Shaping a nanobody for a sigma-70 domain

How can a few protein loops grip a surface that mixes oily and charged groups? The site on this target, an RNA polymerase sigma-70 domain-containing protein from Alphaproteobacteria, sets leucine, methionine and phenylalanine beside arginine, lysine and acidic residues. Covering nonpolar atoms frees them from water, but covering a charge is costly unless the binder supplies a partner for it.

The target sequence is: MDDKIDQELKYSHNQELAQRKKLMDDSMDILNPGEKEILTARRLTDEIATLEDLSKKYKISRERVRQIETKAFEKLQKAMLNASKSNNLLPKN

The starting nanobody, a VHH of 124 residues, is: QVQLQESGGGLVQAGGSLRLSCTVSGRISPLSSIGWFRQAAGKGREFVAAMGLFGGLTYHTDSVKGRFTISKDSAKNTMYLQMNSLKPEDTAVYYCAHRQGFGGIGSAKYYDNWGQGTQVTVSS

Computed backbone of the complex, before any changes:
Amino acid sequence: MDDKIDQELKYSHNQELAQRKKLMDDSMDILNPGEKEILTARRLTDEIATLEDLSKKYKISRERVRQIETKAFEKLQKAMLNASKSNNLLPKN
Amino acid sequence: QVQLQESGGGLVQAGGSLRLSCTVSGRISPLSSIGWFRQAAGKGREFVAAMGLFGGLTYHTDSVKGRFTISKDSAKNTMYLQMNSLKPEDTAVYYCAHRQGFGGIGSAKYYDNWGQGTQVTVSS
């Protein structure tokens, strides 16, 4: 493969990643700051915080953390799916 | 409810190849991850490989890196594990699993739904 073809494939991949990131970032706007923090710590980062850790941090029960996490994830999923239909795109890969 | 069904297991000689399939049904979000785990007789489940559906990044445990490739066919709702250069140590029941999120991708405890498993036996 010559260098021109490799550069075009790399550029196209980076554009797809940027589009997916923008979709998530825009969809995160439907969440309040507490929901964003809990959801990110529980589902969207490599080092998953425990329910106990977040319970202590926010001074709420572990059950309440779980409820917030679950509802926030459902909200984000719904928002991303709605925006994806509007943009006519889900990742093919 | 997400349901997963593995197929493609079997008996193969050392050095051979197999491709496992994981057909997924039900609702999958772009925030999901699909992982492959394996369990040899008398051992716990071991992480093999995974793909985060958001961004398409793939992960492999060290012992299979360069030999196993995870991929997907979105039109068929199927994930694949291509296994090349198979060794007797790869003998196990292979499971595909679904995670709602993309952190903790190598830890079985964070996966919500599991397939029934498919046996892979590698003879020397």

All structures and outcomes here are predicted by computer, and none is measured. Residues are numbered sequentially along each chain, without an antibody numbering scheme. A script chooses the swaps, all in the binder's loops, CDR1, CDR2 and CDR3. Each candidate is compared with the template, the best design so far, and its swaps are kept only if it improves on that template.

Does L31N/L53I/F102Y sacrifice binding strength? Yes, predicted strength falls. In the template, L31 of CDR1 rests against target M24, F73, L76 and M80, L53 of CDR2 grazes target P91, and F102 of CDR3 lies on target L44. The candidate has no reliable pose. Asparagine and tyrosine bring polar groups to oily surfaces, which may be the cost, but no swap can be singled out.

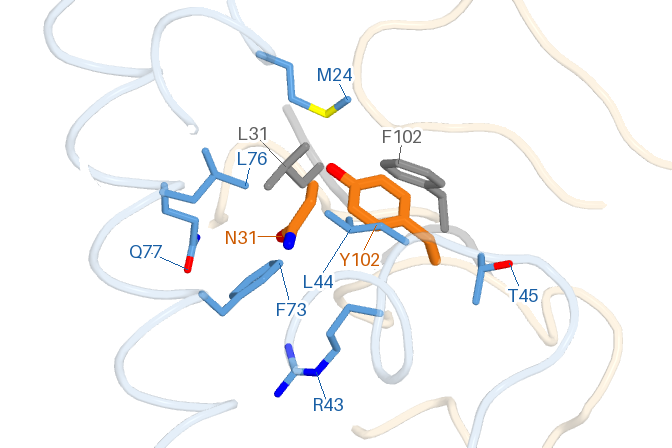
F102Y and L31N on the template's pose near target M24, L44, F73 and L76, with old side chains gray, new ones orange and target residues blue. Only one of the repeated predictions is pictured each time, with dashes for its possible hydrogen bonds; a bond that most other predictions lack is treated as absent in the text.

Does G55D/R99S/Y110E gain or lose affinity? It is predicted to lose affinity. G55 of CDR2 skims target L17 and R20. In CDR3, R99 hydrogen-bonds to the backbone of target R42, and Y110 leans on target I48. No convincing complex emerges after the swaps. Serine may be too short to replace arginine, and glutamate is a poor partner for isoleucine.

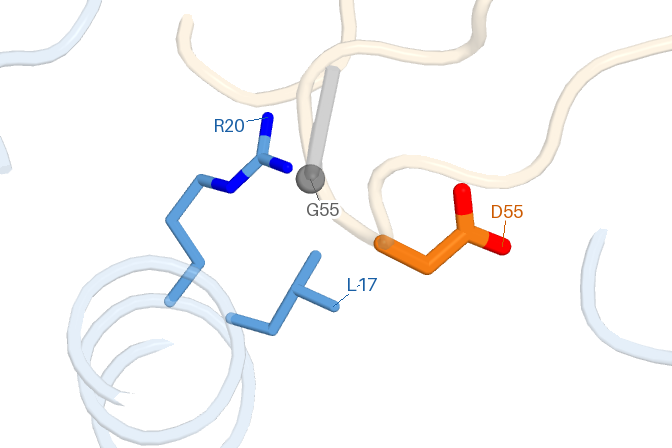
G55D beside target L17 and R20.

Does G56E retain less affinity than the template? Yes, it is expected to retain less. G56, in CDR2, makes no lasting contact with the target, and the glutamate version cannot be placed with confidence. The contacts do not explain the loss.

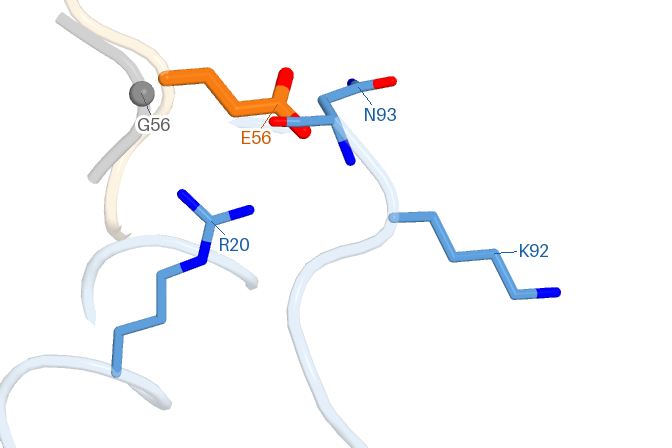
G56E on the template's pose, with target R20, K92 and N93.

What is the impact of G55L on binding strength? Predicted strength is about the same. Like the glycine, the leucine only brushes target L17 and R20, and it also grazes K21. Binder L53 gains contact with target L90, and binder F54 a backbone hydrogen bond to target R20, while framework K72 and S74 let go of target N93 and K92. These changes may cancel, and the swap is not kept.

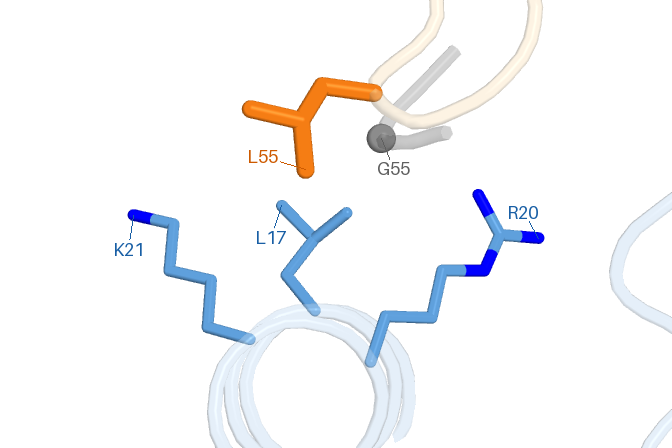
G55L with target L17, R20 and K21.

What is the verdict on L53Y/R99K/Y110V? Detrimental, by prediction. A bulky ring replaces the leucine near target P91, lysine replaces the arginine bonded to target R42, and valine replaces the ring against target I48. The pose becomes uncertain. Lysine keeps the charge but offers fewer hydrogen-bond donors, and valine has less reach, so either could contribute.

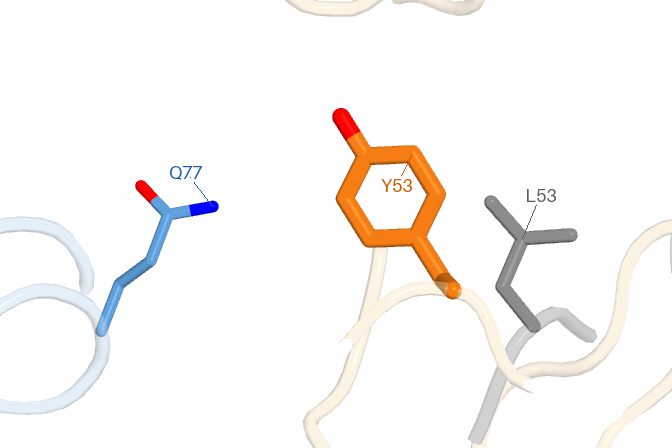
L53Y with target Q77.

Does Q100E/G101Y/F102H sacrifice binding strength? Yes, modelled strength drops. This CDR3 stretch runs along target R43: Q100 and F102 hydrogen-bond to it through their backbones while touching target F73 and L44, respectively, and G101 sits close by. The candidate finds no dependable pose. Tyrosine may crowd the space beside the glycine, and histidine is less oily than phenylalanine.

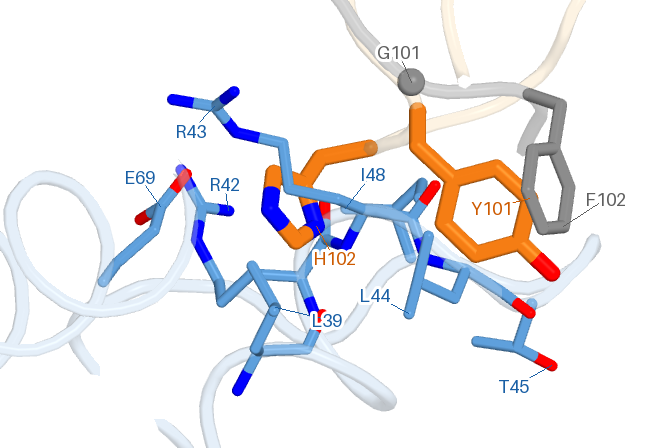
G101Y and F102H on the template's pose, near target R42, R43, L44 and E69.

Does L31E gain or lose affinity? It loses affinity in the prediction. The leucine nestles among target M24, F73, L76 and M80, and with glutamate there the complex is no longer confidently modelled. Because this swap stands alone, the loss belongs to position 31. A carboxylate would probably shed water on entering this patch and find no charge to pair with.

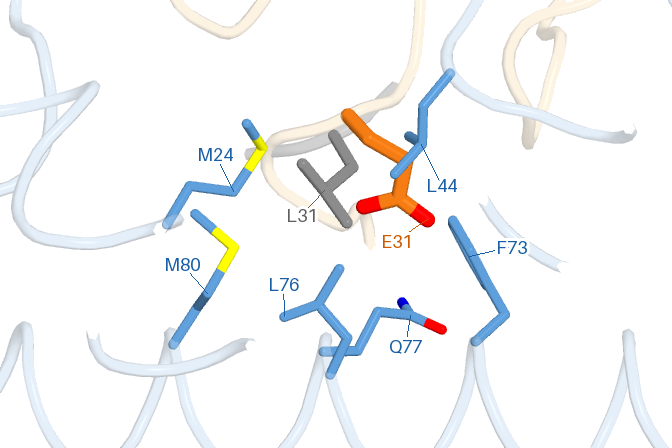
L31E on the template's pose, facing target M24, F73, L76 and M80.

Does G52K/G56E/G103S retain less affinity than the template? No, it is predicted to hold more, and it becomes the template. Neither CDR2 glycine had a steady contact. Now K52 forms a salt bridge with target D46, while E56 forms one with target R20 and touches H13. In CDR3, S103 keeps the glycine's backbone pairing with target R43, adds hydrogen bonds to the target backbone from R43 to T45, and meets I48.

The pose shifts, costing the binder its framework contacts with target K92 and N93 and the bond from its R99 to target R42. Matched charges plausibly help, but credit belongs to the set. G56E was harmful alone, so its effect may depend on its companions.

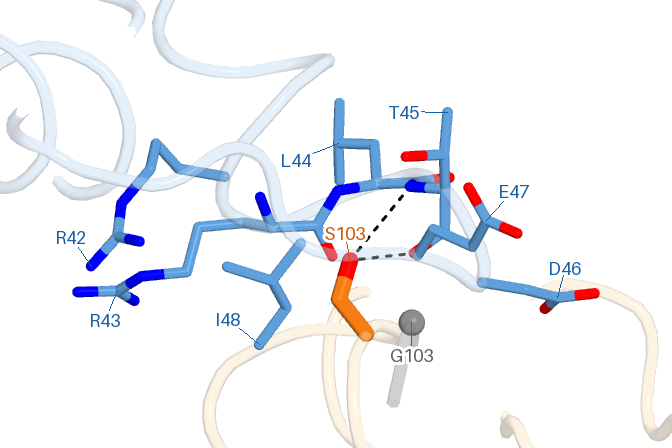
G103S beside the target stretch from R42 to I48.

What is the impact of F54Q/R99Q/Y110F on binding strength? Predicted strength decreases sharply. F54 of CDR2 lies across target R20, K21 and M24, R99 sits near the like charge of target R43, and Y110 touches target I48. No trustworthy pose remains. Any relief from charge repulsion is apparently outweighed, perhaps by losing the ring at 54, which can cover the nonpolar stems of arginine and lysine.

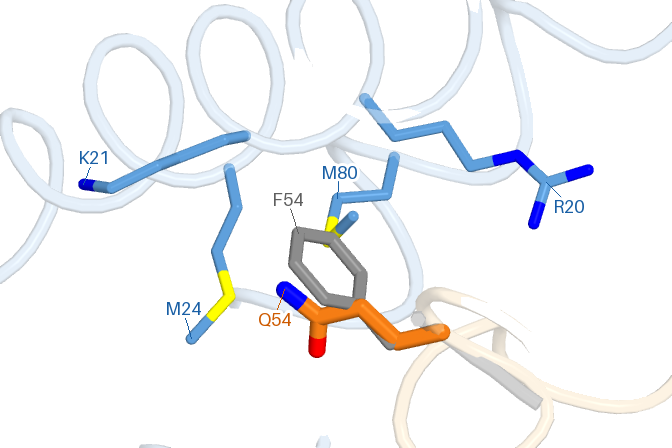
F54Q on the template's pose, with target R20, K21, M24 and M80.

What is the verdict on L31W/K52Y/G101D? Strongly detrimental, as computed, and the binder cannot be placed reliably. Tryptophan is hydrophobic but may be too large for leucine's seat by target F73 and L76. Tyrosine cannot make lysine's salt bridge with target D46, and aspartate adds bulk and charge where glycine skimmed target R43 and F73. Their separate costs are unknown.

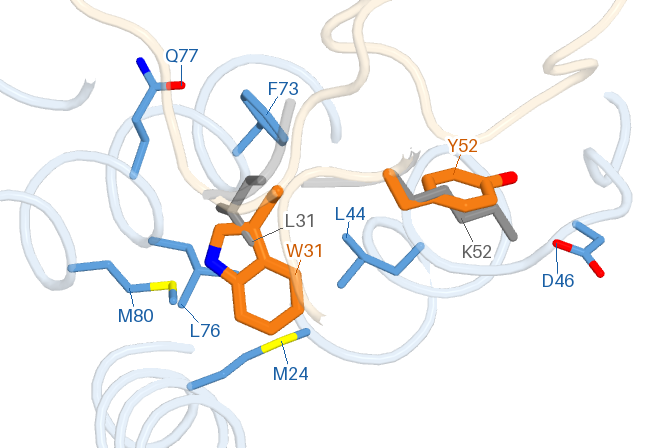
L31W and K52Y on the template's pose, with target D46, F73, L76 and M80.

Does G55L sacrifice binding strength on the present template? No, predicted strength improves greatly, and the swap is carried forward. Glycine only grazed target L17, whereas leucine settles against target K21. The pose shifts: binder S29, P30 and F54 gain contact with target F73, L81 and L23, respectively, while F54 leaves K21. The same swap was neutral earlier, so its benefit probably depends on the seating that came with K52, E56 and S103.

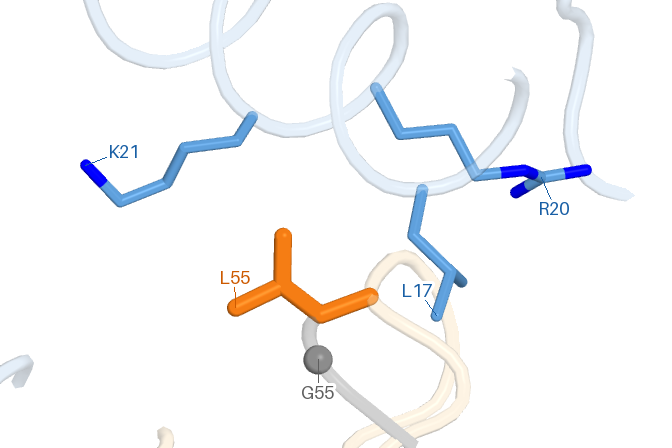
G55L next to target L17, R20 and K21.

Does F102Q gain or lose affinity? It loses predicted affinity. Glutamine preserves the backbone pairing with target R43 but gives up the ring's contacts with target M24 and L44. Binder E56 gains contacts with target H13 and L17, yet the balance is unfavorable. This suggests that position 102 needs a nonpolar side chain as well as its backbone bond.

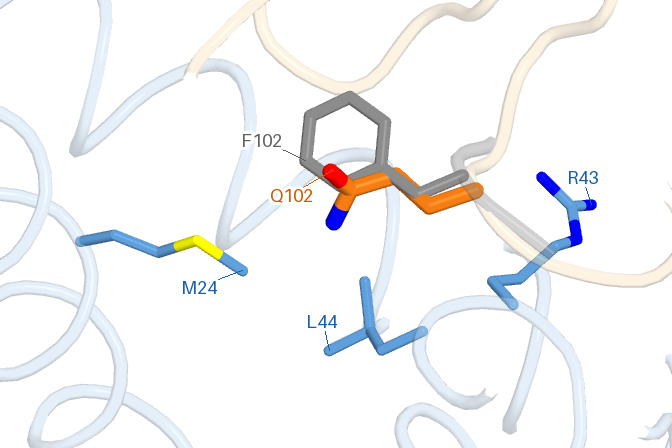
F102Q with target M24, R43 and L44.

Does I28L/S29P/P30I retain less affinity than the template? No, it is expected to hold more, and it takes over as the template. In CDR1, position 28 still only brushes target N93, and P29 gives up serine's hydrogen bond to target Q77. I30 keeps contact with target M80, trades L81 for Q77, and joins L31 in bonding to Q77 through the backbone. Proline has no backbone NH, so moving it plausibly frees a donor at 30, though the swaps are not tested separately.

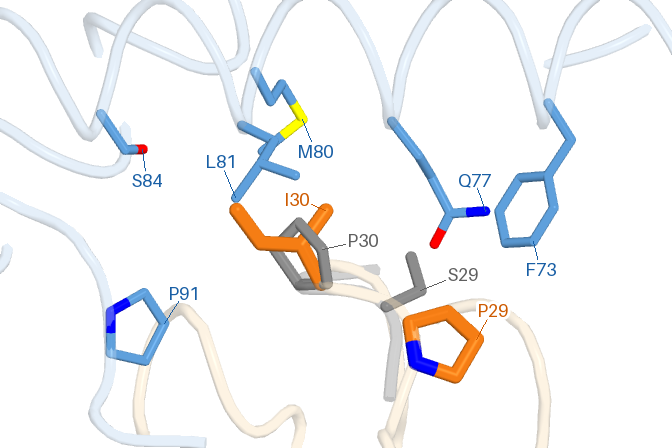
P30I and S29P with target F73, Q77, M80 and L81.

What is the impact of I30L/L31K/Y110A on binding strength? Computed strength decreases greatly, and no credible pose is found. In the template, I30 and L31 together cover target F73, L76, Q77 and M80. Leucine at 30 is a modest change, but lysine at 31 brings a charge to that largely oily patch, and alanine at 110 probably falls short of target I48. The lysine is a likely culprit, given the result for L31E.

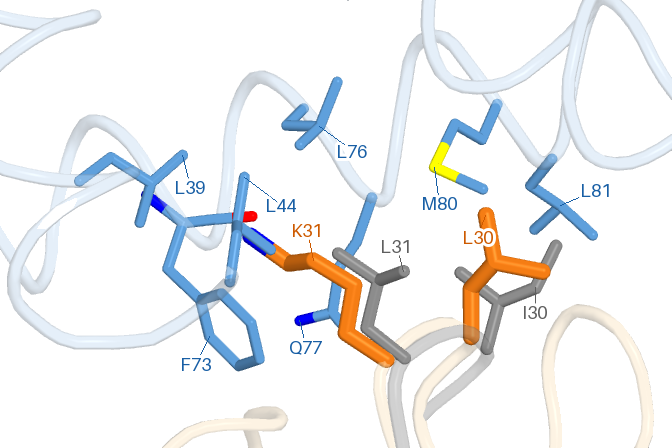
L31K and I30L on the template's pose, near target F73, L76, Q77 and M80.

What is the verdict on K52N/R99K/Y110L? Very detrimental in the model, with the binder in a different pose. N52 has no steady partner in place of the salt bridge to target D46. K99 leaves target R42 and merely grazes H13, while L110 leaves target I48 for L9 and H13. The new contacts apparently cannot repay the loss of the old anchors.

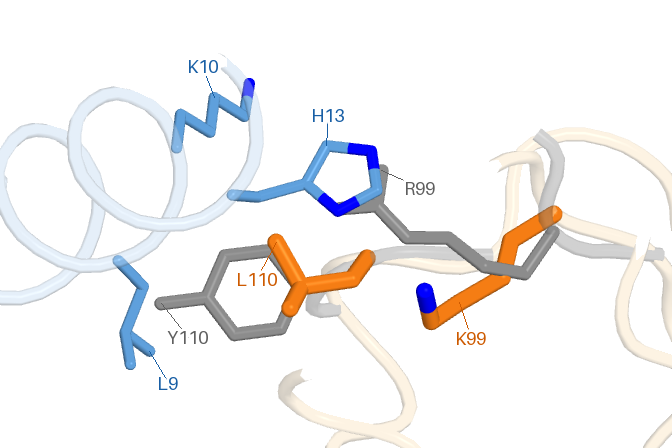
Y110L and R99K near target L9, K10 and H13, with the old binder laid onto the new pose.

Does K109E sacrifice binding strength? No, predicted strength is essentially preserved, and the template stays. Neither lysine nor glutamate at this CDR3 position makes a steady contact with the target, which is probably why reversing the charge matters so little.

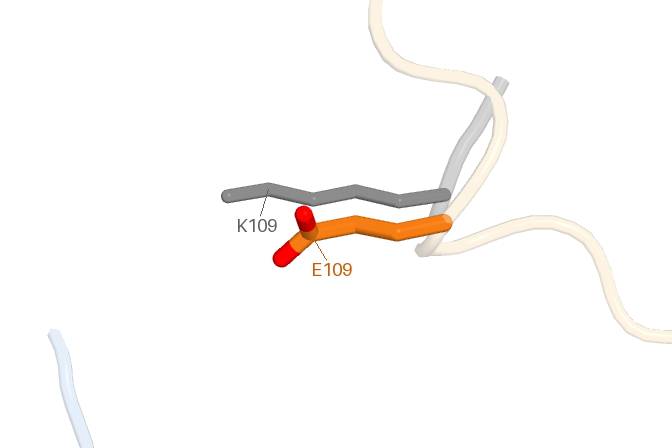
K109E, with no target residue near enough to be drawn.

Does Q100E gain or lose affinity? Neither; predicted affinity is about conserved, and the swap is not kept. Glutamate, similar in shape to glutamine, retains the backbone hydrogen bond to target R43 and the contact with target F73. It forms no salt bridge, and framework N77 loses touch with target N93. Shape seems to count for more than charge here.

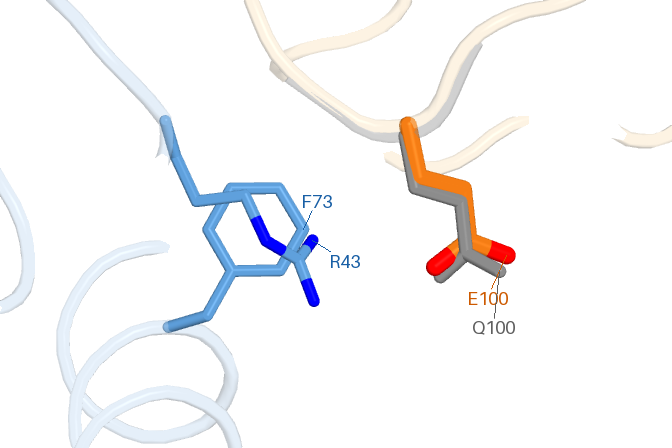
Q100E with target R43 and F73.

Does Q100Y/G101E/Y110I retain less affinity than the template? Yes, it is predicted to retain far less. E101 does form a salt bridge with target R43 and touches F73. However, Y100 loses the backbone bond to R43, I110 loses target I48, and binder I30 and R99 lose their hydrogen bonds to target Q77 and R42. An attractive charge pair seems unable to offset such widespread disruption.

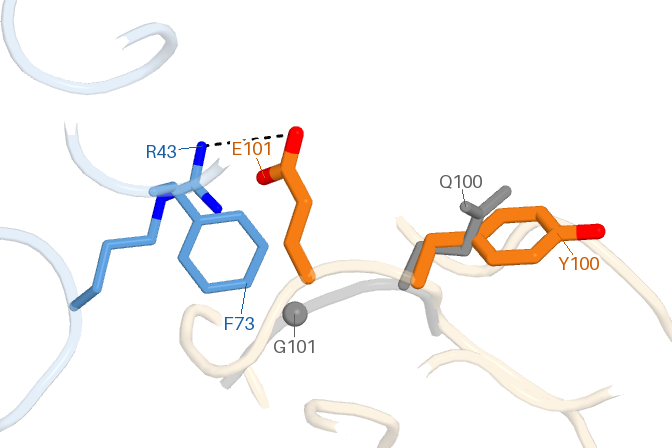
G101E and Q100Y near target R43 and F73, with the old binder laid onto the new pose.

What is the impact of I30F/F54N/S103K on binding strength? Expected strength decreases steeply, and the pose is left unresolved. Phenylalanine enlarges the side chain against target Q77 and M80, while asparagine removes the ring that now touches target R20, M80 and P91. Lysine puts a long, positive chain where serine fitted beside target R43 and I48. Any of these could be responsible.

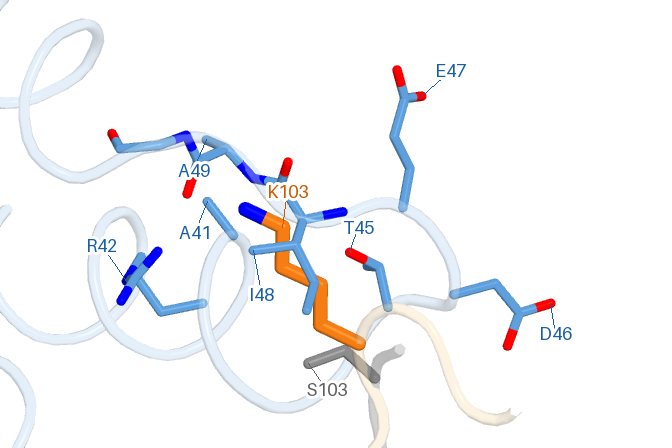
S103K on the template's pose, near target R42, T45, D46 and I48.

The best design overall carries I28L/S29P/P30I/G52K/G55L/G56E/G103S. It is predicted to bind far better than the start, although its modelled interface is only moderately confident.

Its sequence is: QVQLQESGGGLVQAGGSLRLSCTVSGRLPILSSIGWFRQAAGKGREFVAAMKLFLELTYHTDSVKGRFTISKDSAKNTMYLQMNSLKPEDTAVYYCAHRQGFSGIGSAKYYDNWGQGTQVTVSS

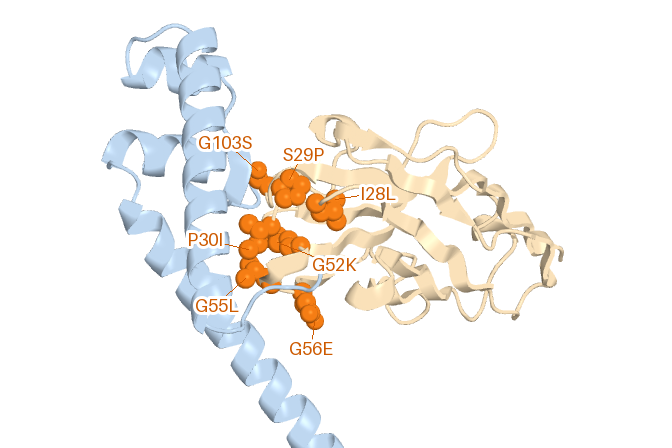
The whole final complex, with the target pale blue, the binder pale orange and side chains that differ from the start as orange spheres.

The predictions favor a binder that covers this target's oily patches and pairs with the charges around them. In CDR1, that means aliphatic I30 and L31 against the target surface formed by F73, L76, Q77 and M80, with their backbones bonded to Q77. In CDR2, it means an aromatic F54 by target R20 and M80, a leucine at 55 against target K21, and the complementary charges K52 and E56 facing target D46 and R20. L55 and E56 appear in improved designs only alongside K52 and S103.

In CDR3, the predictions favor backbone bonds to target R43 and D46, with a nonpolar F102 on target M24 and L44 and a small, polar S103. G101, R99 by target R42 and Y110 on target I48 are prudent to keep, though none is tested alone. Position 100 accepts glutamine or glutamate, and 109 tolerates either charge. The changes to avoid are a charge at 31, a polar side chain at 102 and, less certainly, losing the ring at 54 or the lysine at 52, or adding bulk at 31, 101 or 103.